The target was a DUF5130 domain-containing protein from Actinomycetota.

Target sequence: MPSGDFFTTDEQNQIAKSIAAAEASSDLNFSLYVGELEEGRKDAIKLHKRLENSSATVLVCVDLQNHAIEIVTGSYASSTVDNQACRLAAVSMANAFAINDFVGGFNQAFSVLGAHAYRPKSMTDV

Starting nanobody, numbered sequentially along the chain: QVQLQESGGGLVQAGGSLRLSCAASGSSIRGYVAGWYRQAPGKQREFVAISAGLLLNYAGSVKGRFTISRDNAKNTVYLQMNSLEPEDTAVYYCNVMRGLEDYWGQGTQVTVSA

Co-folded model of the target and the binder:
Amino acid sequence: MPSGDFFTTDEQNQIAKSIAAAEASSDLNFSLYVGELEEGRKDAIKLHKRLENSSATVLVCVDLQNHAIEIVTGSYASSTVDNQACRLAAVSMANAFAINDFVGGFNQAFSVLGAHAYRPKSMTDV
Amino acid sequence: QVQLQESGGGLVQAGGSLRLSCAASGSSIRGYVAGWYRQAPGKQREFVAISAGLLLNYAGSVKGRFTISRDNAKNTVYLQMNSLEPEDTAVYYCNVMRGLEDYWGQGTQVTVSA
Repeated sequence: MPSGDFFTTDEQNQIAKSIAAAEASSDLNFSLYVGELEEGRKDAIKLHKRLENSSATVLVCVDLQNHAIEIVTGSYASSTVDNQACRLAAVSMANAFAINDFVGGFNQAFSVLGAHAYRPKSMTDV
Repeated sequence: QVQLQESGGGLVQAGGSLRLSCAASGSSIRGYVAGWYRQAPGKQREFVAISAGLLLNYAGSVKGRFTISRDNAKNTVYLQMNSLEPEDTAVYYCNVMRGLEDYWGQGTQVTVSA
């Protein structure tokens, strides 16, 4: 099955709304890959490099079979979505996945990442 | 081992549409990252579209006009190309990848006349 076949239409819509919300409050792109990461982070990095606008993209990769989570940030994205933000998102997903709440895990991850990507204009005036 | 064969290319007038197909054999492409790339004469191969589960990504020059899709029952990847422009003229290549494994088709020619 393609990765999208893991989830019902309603679940896919919930995930898409979470991604859209993170994008709407930031100048970054967010993407989710659910599939195999046989070489772990190397696979995630290879996929990330193929994306349009990869420098402003945060890619969340999850291999449910091998229990792997990898988050790759482009060079522009990493200025706000740093390693701490990625670790928080990954821990949140791991906790949700442990109780089989996969959609909840993705929603929490994009909420955490989106919150770190948010830059209110007033904060930059000082 | 995956073998890819593209089809559906041809000559079309500007504004027209084509649907490219990429038939895979040897093993299922379920779970693979699927993509389309193109190469115009004298230019480097460039990204067109990629599909990986919920992830869909398009080059800016084709976004809104091209749609990548797949049919796992037919082990086939598609590229629907609408509103074609002469600048879309190229050999189009199907790609699938899984981890470090990377498979390419032989290409299909698309020619868009003014």

All structures and changes in binding described here were predicted rather than measured.

## Candidate 1

For p.Gly53Ser/p.Ala59Arg versus the starting baseline, predicted binding was about equivalent. Both positions lay in the binder's CDR2. Ser53 grazed target Asp5, where glycine had made no steady contact, and Arg59, like alanine, only brushed target Glu52. Elsewhere, binder Phe47 gained packing against target Leu51 and Glu52, but binder Glu46 came near the like-charged Glu52, and CDR3 lost contacts with target Glu39 and Lys46. These changes may have cancelled out, and the baseline stayed.

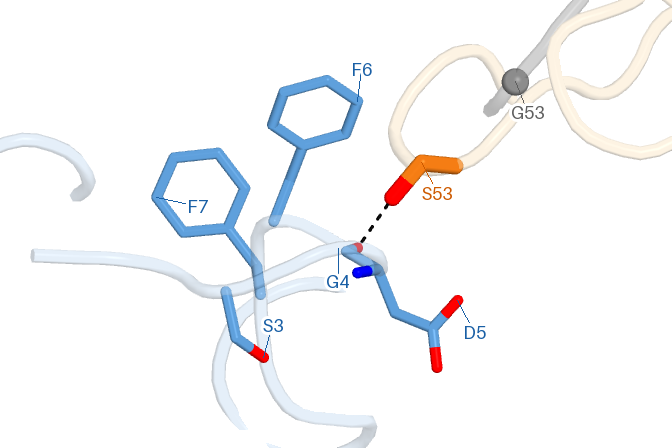
The p.Gly53Ser site near target Asp5, with the old side chain in gray, the new in orange and target residues in blue. The close-ups each come from a single predicted structure, whose polar contacts are dashed; the text counts only contacts that most of the models share.

## Candidate 2

By the model's reckoning, p.Ala59Gly/p.Asn95Glu was a far weaker binder than the baseline. It could not be placed reliably on the target and was dropped. Binder Ala59 had been peripheral, whereas Asn95 in CDR3 had hydrogen-bonded to target Arg50. Glutamate offered a complementary charge, but its extra length may have been a poor fit.

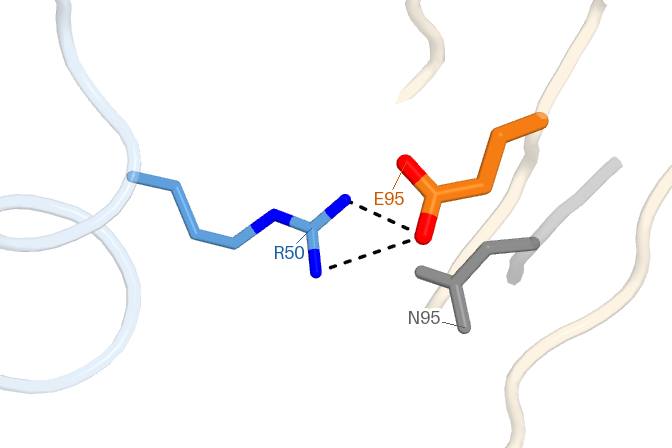
The p.Asn95Glu site with target Arg50.

## Candidate 3

For predicted binding, p.Tyr58Phe/p.Arg98Gln was beneficial. Binder residue 58 in CDR2 only skimmed target Glu52, with or without its hydroxyl. In CDR3, Arg98 had formed a salt bridge with target Glu38, which Gln98 merely grazed. The contacts did not explain the gain, but that bridge was evidently dispensable. Both mutations entered the baseline.

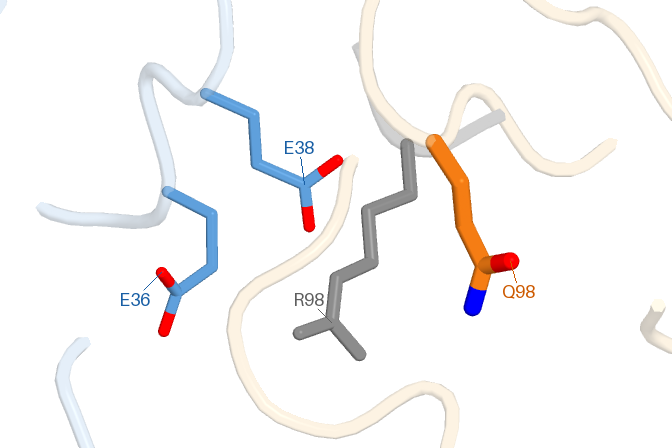
The p.Arg98Gln site with target Glu36 and Glu38.

## Candidate 4

As a result of p.Gly31Asn/p.Glu101Lys, predicted affinity rose. In CDR1, the backbone of Gly31 had hydrogen-bonded to target Tyr33 and Glu36; Asn31 instead lay lightly against target Pro2 and Ser3, and binder Tyr32 lost its contacts with target Glu36 and Glu38. Residue 101 in CDR3 only brushed target Lys46 with either charge.

Meanwhile, binder Tyr37, Leu55 and Leu100 gained packing against target Arg50, Leu47 and Lys46, respectively. A closer fit along this helix may have outweighed the losses. The pair was carried forward.

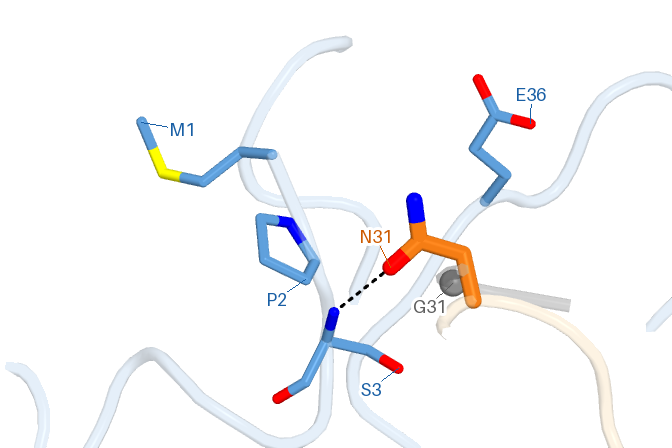
The p.Gly31Asn site with target Pro2, Ser3 and Glu36.

## Candidate 5

The p.Asn57Trp/p.Asp102Tyr variant was assessed next, and its predicted binding was far weaker than the baseline's. No dependable complex emerged, and it was discarded. Binder Asn57 in CDR2 had packed against target Leu51 and Glu52 and hydrogen-bonded to the latter's backbone. Asp102 in CDR3 had formed salt bridges with target Lys46 and Arg50. Bulky aromatics probably suited neither polar role.

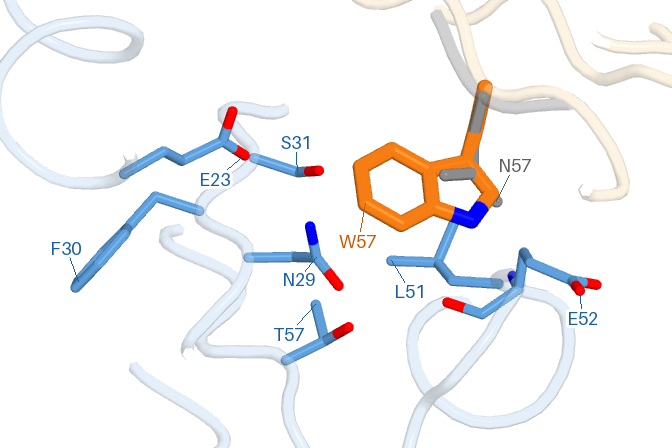
The p.Asn57Trp mutation laid onto the baseline pose, near target Ser31, Leu51 and Glu52.

## Candidate 6

For p.Lys101Leu/p.Asp102Ile versus the baseline, predicted binding was much weaker. The binding mode became uncertain, and neither mutation was kept. Binder Lys101 had contributed little contact, so the likelier cause was replacing Asp102 with a hydrocarbon side chain unable to pair with target Lys46 and Arg50.

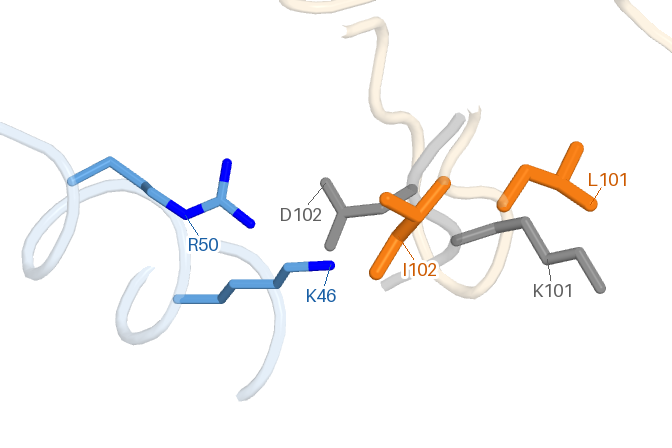
The p.Lys101Leu/p.Asp102Ile mutations laid onto the baseline pose, beside target Lys46 and Arg50.

## Candidate 7

By the model's reckoning, p.Arg30His/p.Lys101Arg was about as good a binder as the baseline. In CDR1, Arg30 had packed against target Pro2 and formed a salt bridge with target Asp5; histidine only skimmed target Met1 and Pro2. Binder Arg101 gained a salt bridge to target Glu38, and Gln98 a hydrogen bond to target Glu36, while some packing against target Arg50 and Leu51 disappeared. The exchange appeared even, so the baseline stood.

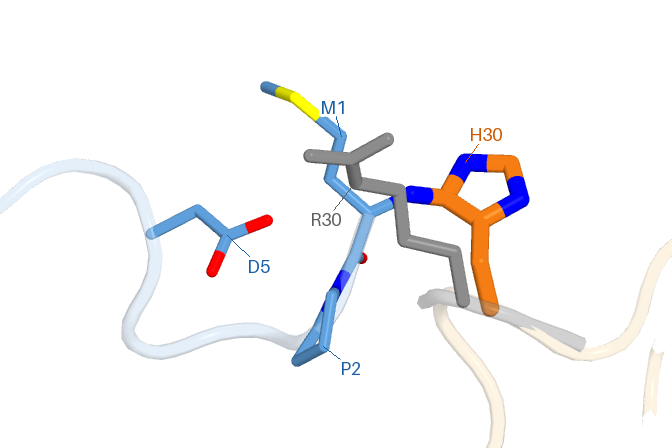
The p.Arg30His site with target Met1, Pro2 and Asp5.

## Candidate 8

For predicted binding, p.Ala59Tyr/p.Gly99Ala was severely detrimental. The candidate had no credible placement and was set aside. Binder Ala59 had lain lightly against target Glu52, and Gly99 in CDR3 against target Asp43 and Lys46, so the contacts offered little explanation. Glycine permits backbone angles unfavorable to other residues, and CDR3 may have needed that freedom.

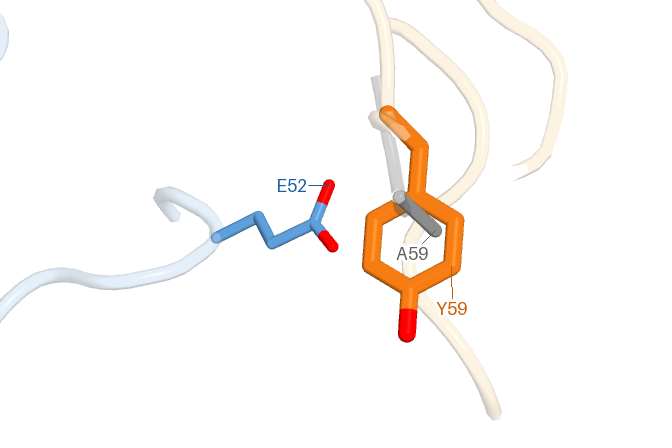
The p.Ala59Tyr site with target Glu52.

## Candidate 9

As a result of p.Ala59Tyr/p.Gly99Tyr, much predicted affinity was lost. The complex was again uncertain, and the baseline remained. A ring at binder position 99 could have crowded the target helix near Asp43, but because this candidate shared Tyr59 with the previous one, that mutation could equally have explained both results.

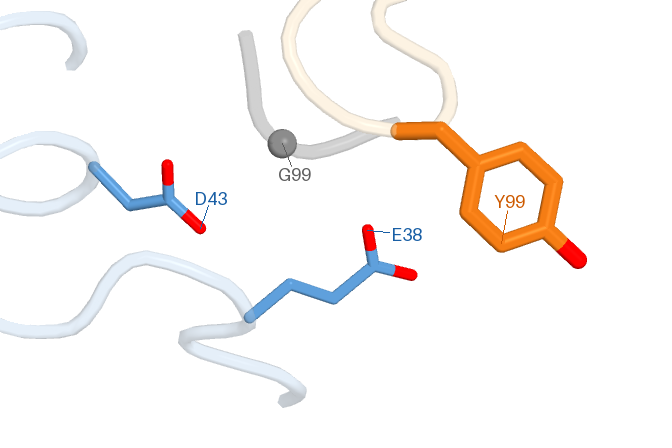
The p.Gly99Tyr mutation laid onto the baseline pose, near target Glu38 and Asp43.

## Candidate 10

Binding of the p.Leu55Ile/p.Leu100Ile variant was predicted to be far weaker than the baseline's. It yielded no trustworthy pose and was not retained. Binder Leu55 in CDR2 had made a backbone-to-backbone hydrogen bond with target strand residue Leu32 and packed against target Leu47 and Leu51. Leu100 in CDR3 had rested on target Glu39, Lys42 and Lys46, its backbone hydrogen-bonding to Lys46. Isoleucine is similarly hydrophobic but branches nearer the backbone, suggesting that shape mattered at one or both sites.

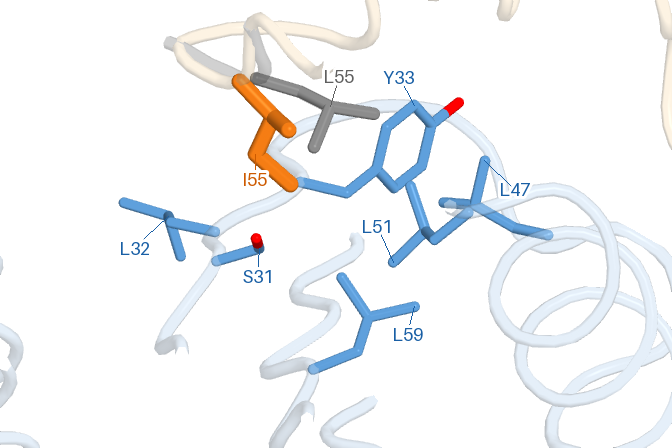
The p.Leu55Ile site with target Leu32, Leu47 and Leu51.

## Candidate 11

For p.Leu54Tyr/p.Asn57Arg versus the baseline, predicted binding was far weaker. Binder Leu54 in CDR2 had nestled among target Phe7, Gln12, Ile15 and Leu32. Tyrosine kept the first two, reached target Gly4 and Val34, and hydrogen-bonded to the Phe7 backbone, but lost Ile15 and Leu32. Binder Arg57 left target Leu51 and Glu52 for a salt bridge with Glu23 and hydrogen bonds to Ser31 and the Phe30 backbone.

Binder Leu55 also lost target Leu51, and Leu100 lost target Lys46, although binder Ile50, Met97 and Gly99 gained contacts nearby. The new interactions apparently could not replace the original fit, and the pair was rejected.

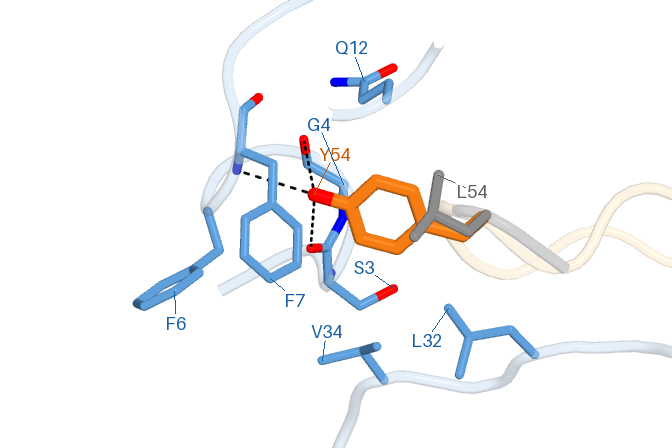
The p.Leu54Tyr site with target Phe7, Gln12, Leu32 and Val34.

## Candidate 12

By the model's reckoning, p.Ile50Tyr/p.Asp102Asn was a much weaker binder than the baseline. Its position on the target was unresolved, and it was dropped. Binder Ile50 in CDR2 had loosely adjoined target Leu47, Arg50 and Leu51, perhaps without room for tyrosine. Asn102 kept aspartate's size but lacked the charge for salt bridges to target Lys46 and Arg50.

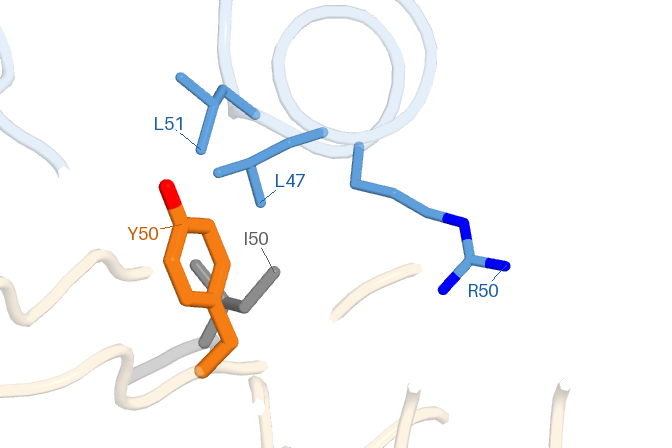
The p.Ile50Tyr mutation laid onto the baseline pose, beside target Leu47, Arg50 and Leu51.

## Candidate 13

For predicted binding, p.Leu54Asn/p.Asp102Arg was strongly detrimental. No convincing complex was found, and the baseline held. Binder Asn54 brought a polar amide to the largely hydrophobic site around target Phe7, Ile15 and Leu32, while Arg102 put a positive charge where aspartate had faced target Lys46 and Arg50. Either mismatch might have sufficed.

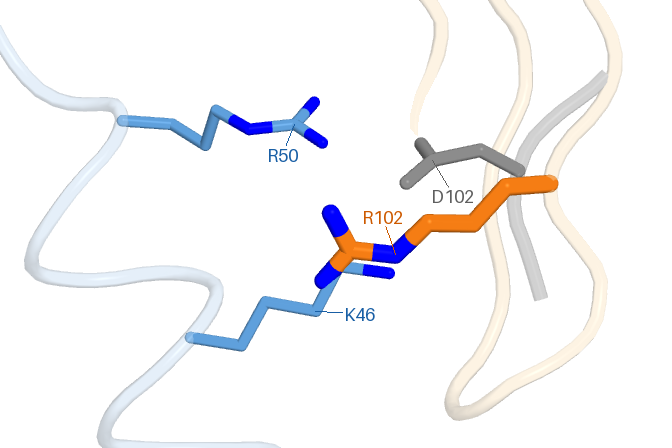
The p.Asp102Arg mutation laid onto the baseline pose, beside target Lys46 and Arg50.

## Candidate 14

As a result of p.Leu55Asp/p.Phe58Tyr, predicted affinity fell sharply. The candidate lacked a reliable pose and was discarded. Binder Tyr58 merely restored a peripheral residue compatible with the starting complex. Suspicion therefore fell on Asp55, since burying a carboxylate against target Leu47 and Leu51 would be costly.

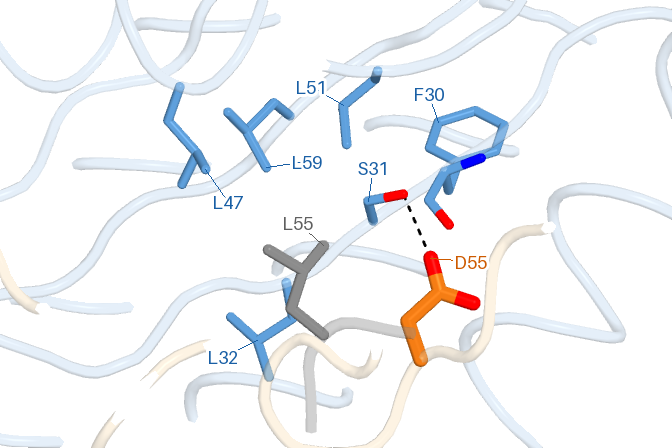
The p.Leu55Asp site with target Leu32, Leu47 and Leu51.

## Candidate 15

The p.Leu54Tyr/p.Asn57Ser variant's predicted binding was far weaker than the baseline's. Its placement was doubtful, and it was not kept. Binder Ser57 may have been too short to reach the target Glu52 backbone as asparagine had. Tyr54, shared with candidate 11, may instead have been too large for the site by target Ile15.

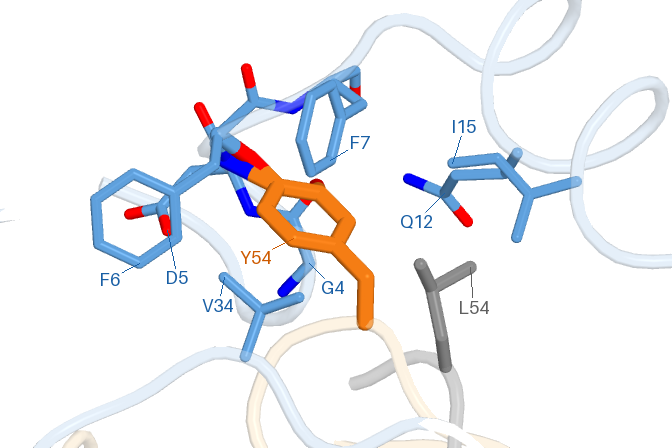
The p.Leu54Tyr site with target Phe7, Gln12, Ile15 and Val34.

## Candidate 16

For p.Gly99Asp/p.Leu100Tyr versus the baseline, predicted binding was much weaker. No dependable pose resulted, and the baseline stayed. Binder Asp99 added a side chain and a negative charge near target Asp43, while Tyr100 replaced the leucine fitted against target Glu39, Lys42 and Lys46. Either could have displaced CDR3.

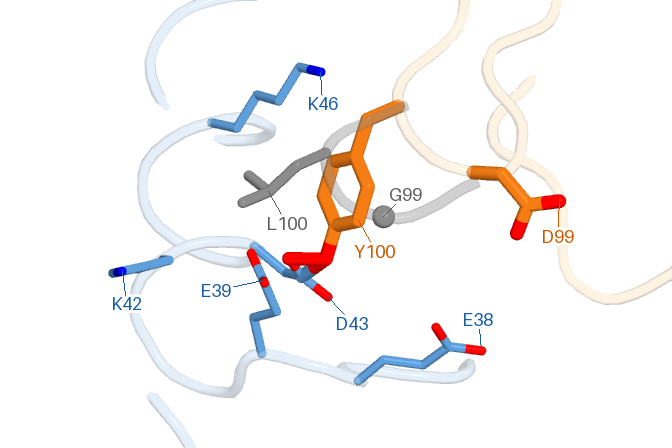
The p.Gly99Asp/p.Leu100Tyr sites with target Glu39, Lys42, Asp43 and Lys46.

## Candidate 17

By the model's reckoning, p.Ala59Leu/p.Gly99Leu was a far weaker binder than the baseline. It could not be positioned with confidence and was rejected. Binder position 59, beside target Glu52, had accommodated arginine in candidate 1, so bulk there seemed an unlikely cause. Small, aromatic, acidic and aliphatic replacements of binder Gly99 had all accompanied large losses, suggesting a need for glycine.

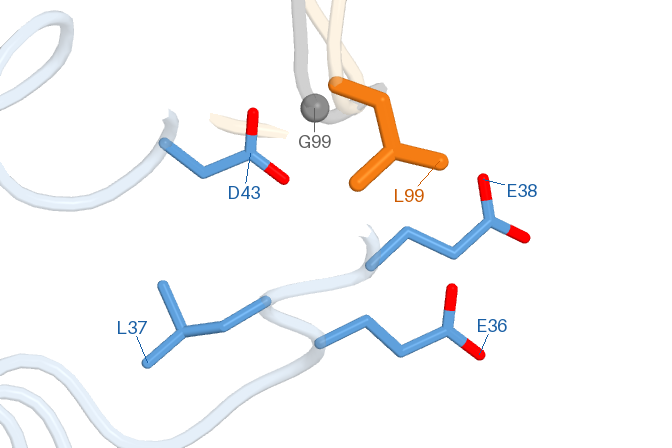
The p.Gly99Leu site with target Glu36, Leu37, Glu38 and Asp43.

## Candidate 18

For predicted binding, p.Asn57Phe/p.Leu100Tyr was highly detrimental. The binding mode was uncertain, and neither mutation was adopted. Binder Phe57 had no side-chain donor for the hydrogen bond to the target Glu52 backbone, and Tyr100 again put a rigid ring where leucine had lain along target Lys42 and Lys46. Their effects could not be separated.

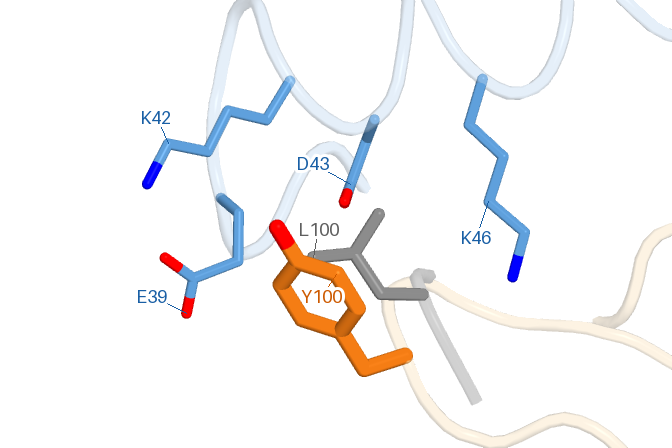
The p.Leu100Tyr mutation laid onto the baseline pose, near target Glu39, Lys42, Asp43 and Lys46.

## Candidate 19

As a result of p.Arg30Ser/p.Ala52Gly, predicted affinity increased greatly. Both mutations reduced direct contact: binder Ser30 gave up arginine's interactions with target Pro2 and Asp5, and Gly52 in CDR2 only grazed target Tyr33, against which alanine had packed.

However, binder Gly53 gained a backbone-to-backbone hydrogen bond with target Val34, Leu54 gained packing against Val34, and Met97 against target Leu47. Removing a methyl group may have let CDR2 settle against the target strand, although Ser30 could also have contributed. Both mutations were kept.

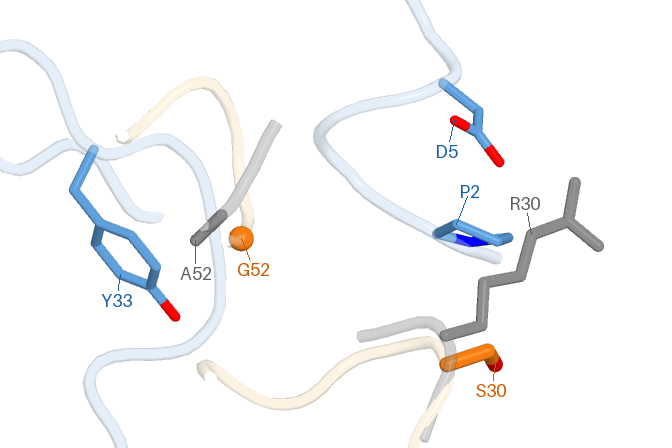
The p.Arg30Ser/p.Ala52Gly sites with target Pro2, Asp5 and Tyr33.

## The resulting design

Candidate 19 was the best overall, with a confidently modelled interface and far stronger predicted binding than the start. It carried p.Arg30Ser/p.Gly31Asn/p.Ala52Gly/p.Tyr58Phe/p.Arg98Gln/p.Glu101Lys.

Final sequence: QVQLQESGGGLVQAGGSLRLSCAASGSSISNYVAGWYRQAPGKQREFVAISGGLLLNFAGSVKGRFTISRDNAKNTVYLQMNSLEPEDTAVYYCNVMQGLKDYWGQGTQVTVSA

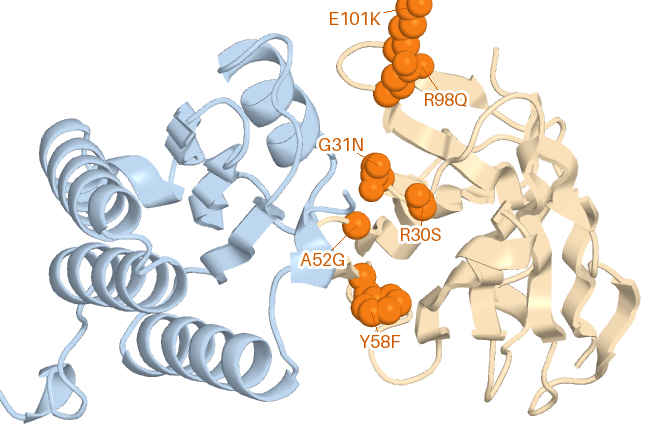
The final complex, with the target in pale blue, the binder in pale orange and side chains differing from the start as orange spheres.

## What the predictions favored

Along the target strand, the predictions favored close backbone pairing, from binder Gly53 to target Val34 and from binder Leu55 to target Leu32, with glycine at neighboring binder position 52. Leucines at binder positions 54 and 55 covered target Phe7, Gln12, Val34 and Leu51, and binder Val33 met target Tyr33 and Leu47. Binder Asn57 and Gly60 supplied hydrogen bonds to target Glu52.

Against the target helix, they favored a negative charge at binder position 102, facing Lys46 and Arg50, with binder Tyr37 and Asn95 also hydrogen-bonding to Arg50. Binder Met97 and Leu100 provided aliphatic packing, and the backbones of Gly99 and Leu100 hydrogen-bonded to target Lys46.

Salt bridges to target Asp5 and Glu38 appeared dispensable. The changes to avoid were removing the charge of binder Asp102, adding a side chain at Gly99, replacing Asn57, or altering the shape or polarity of Leu54, Leu55 and Leu100. Because mutations always came in pairs, each of these preferences remained an inference.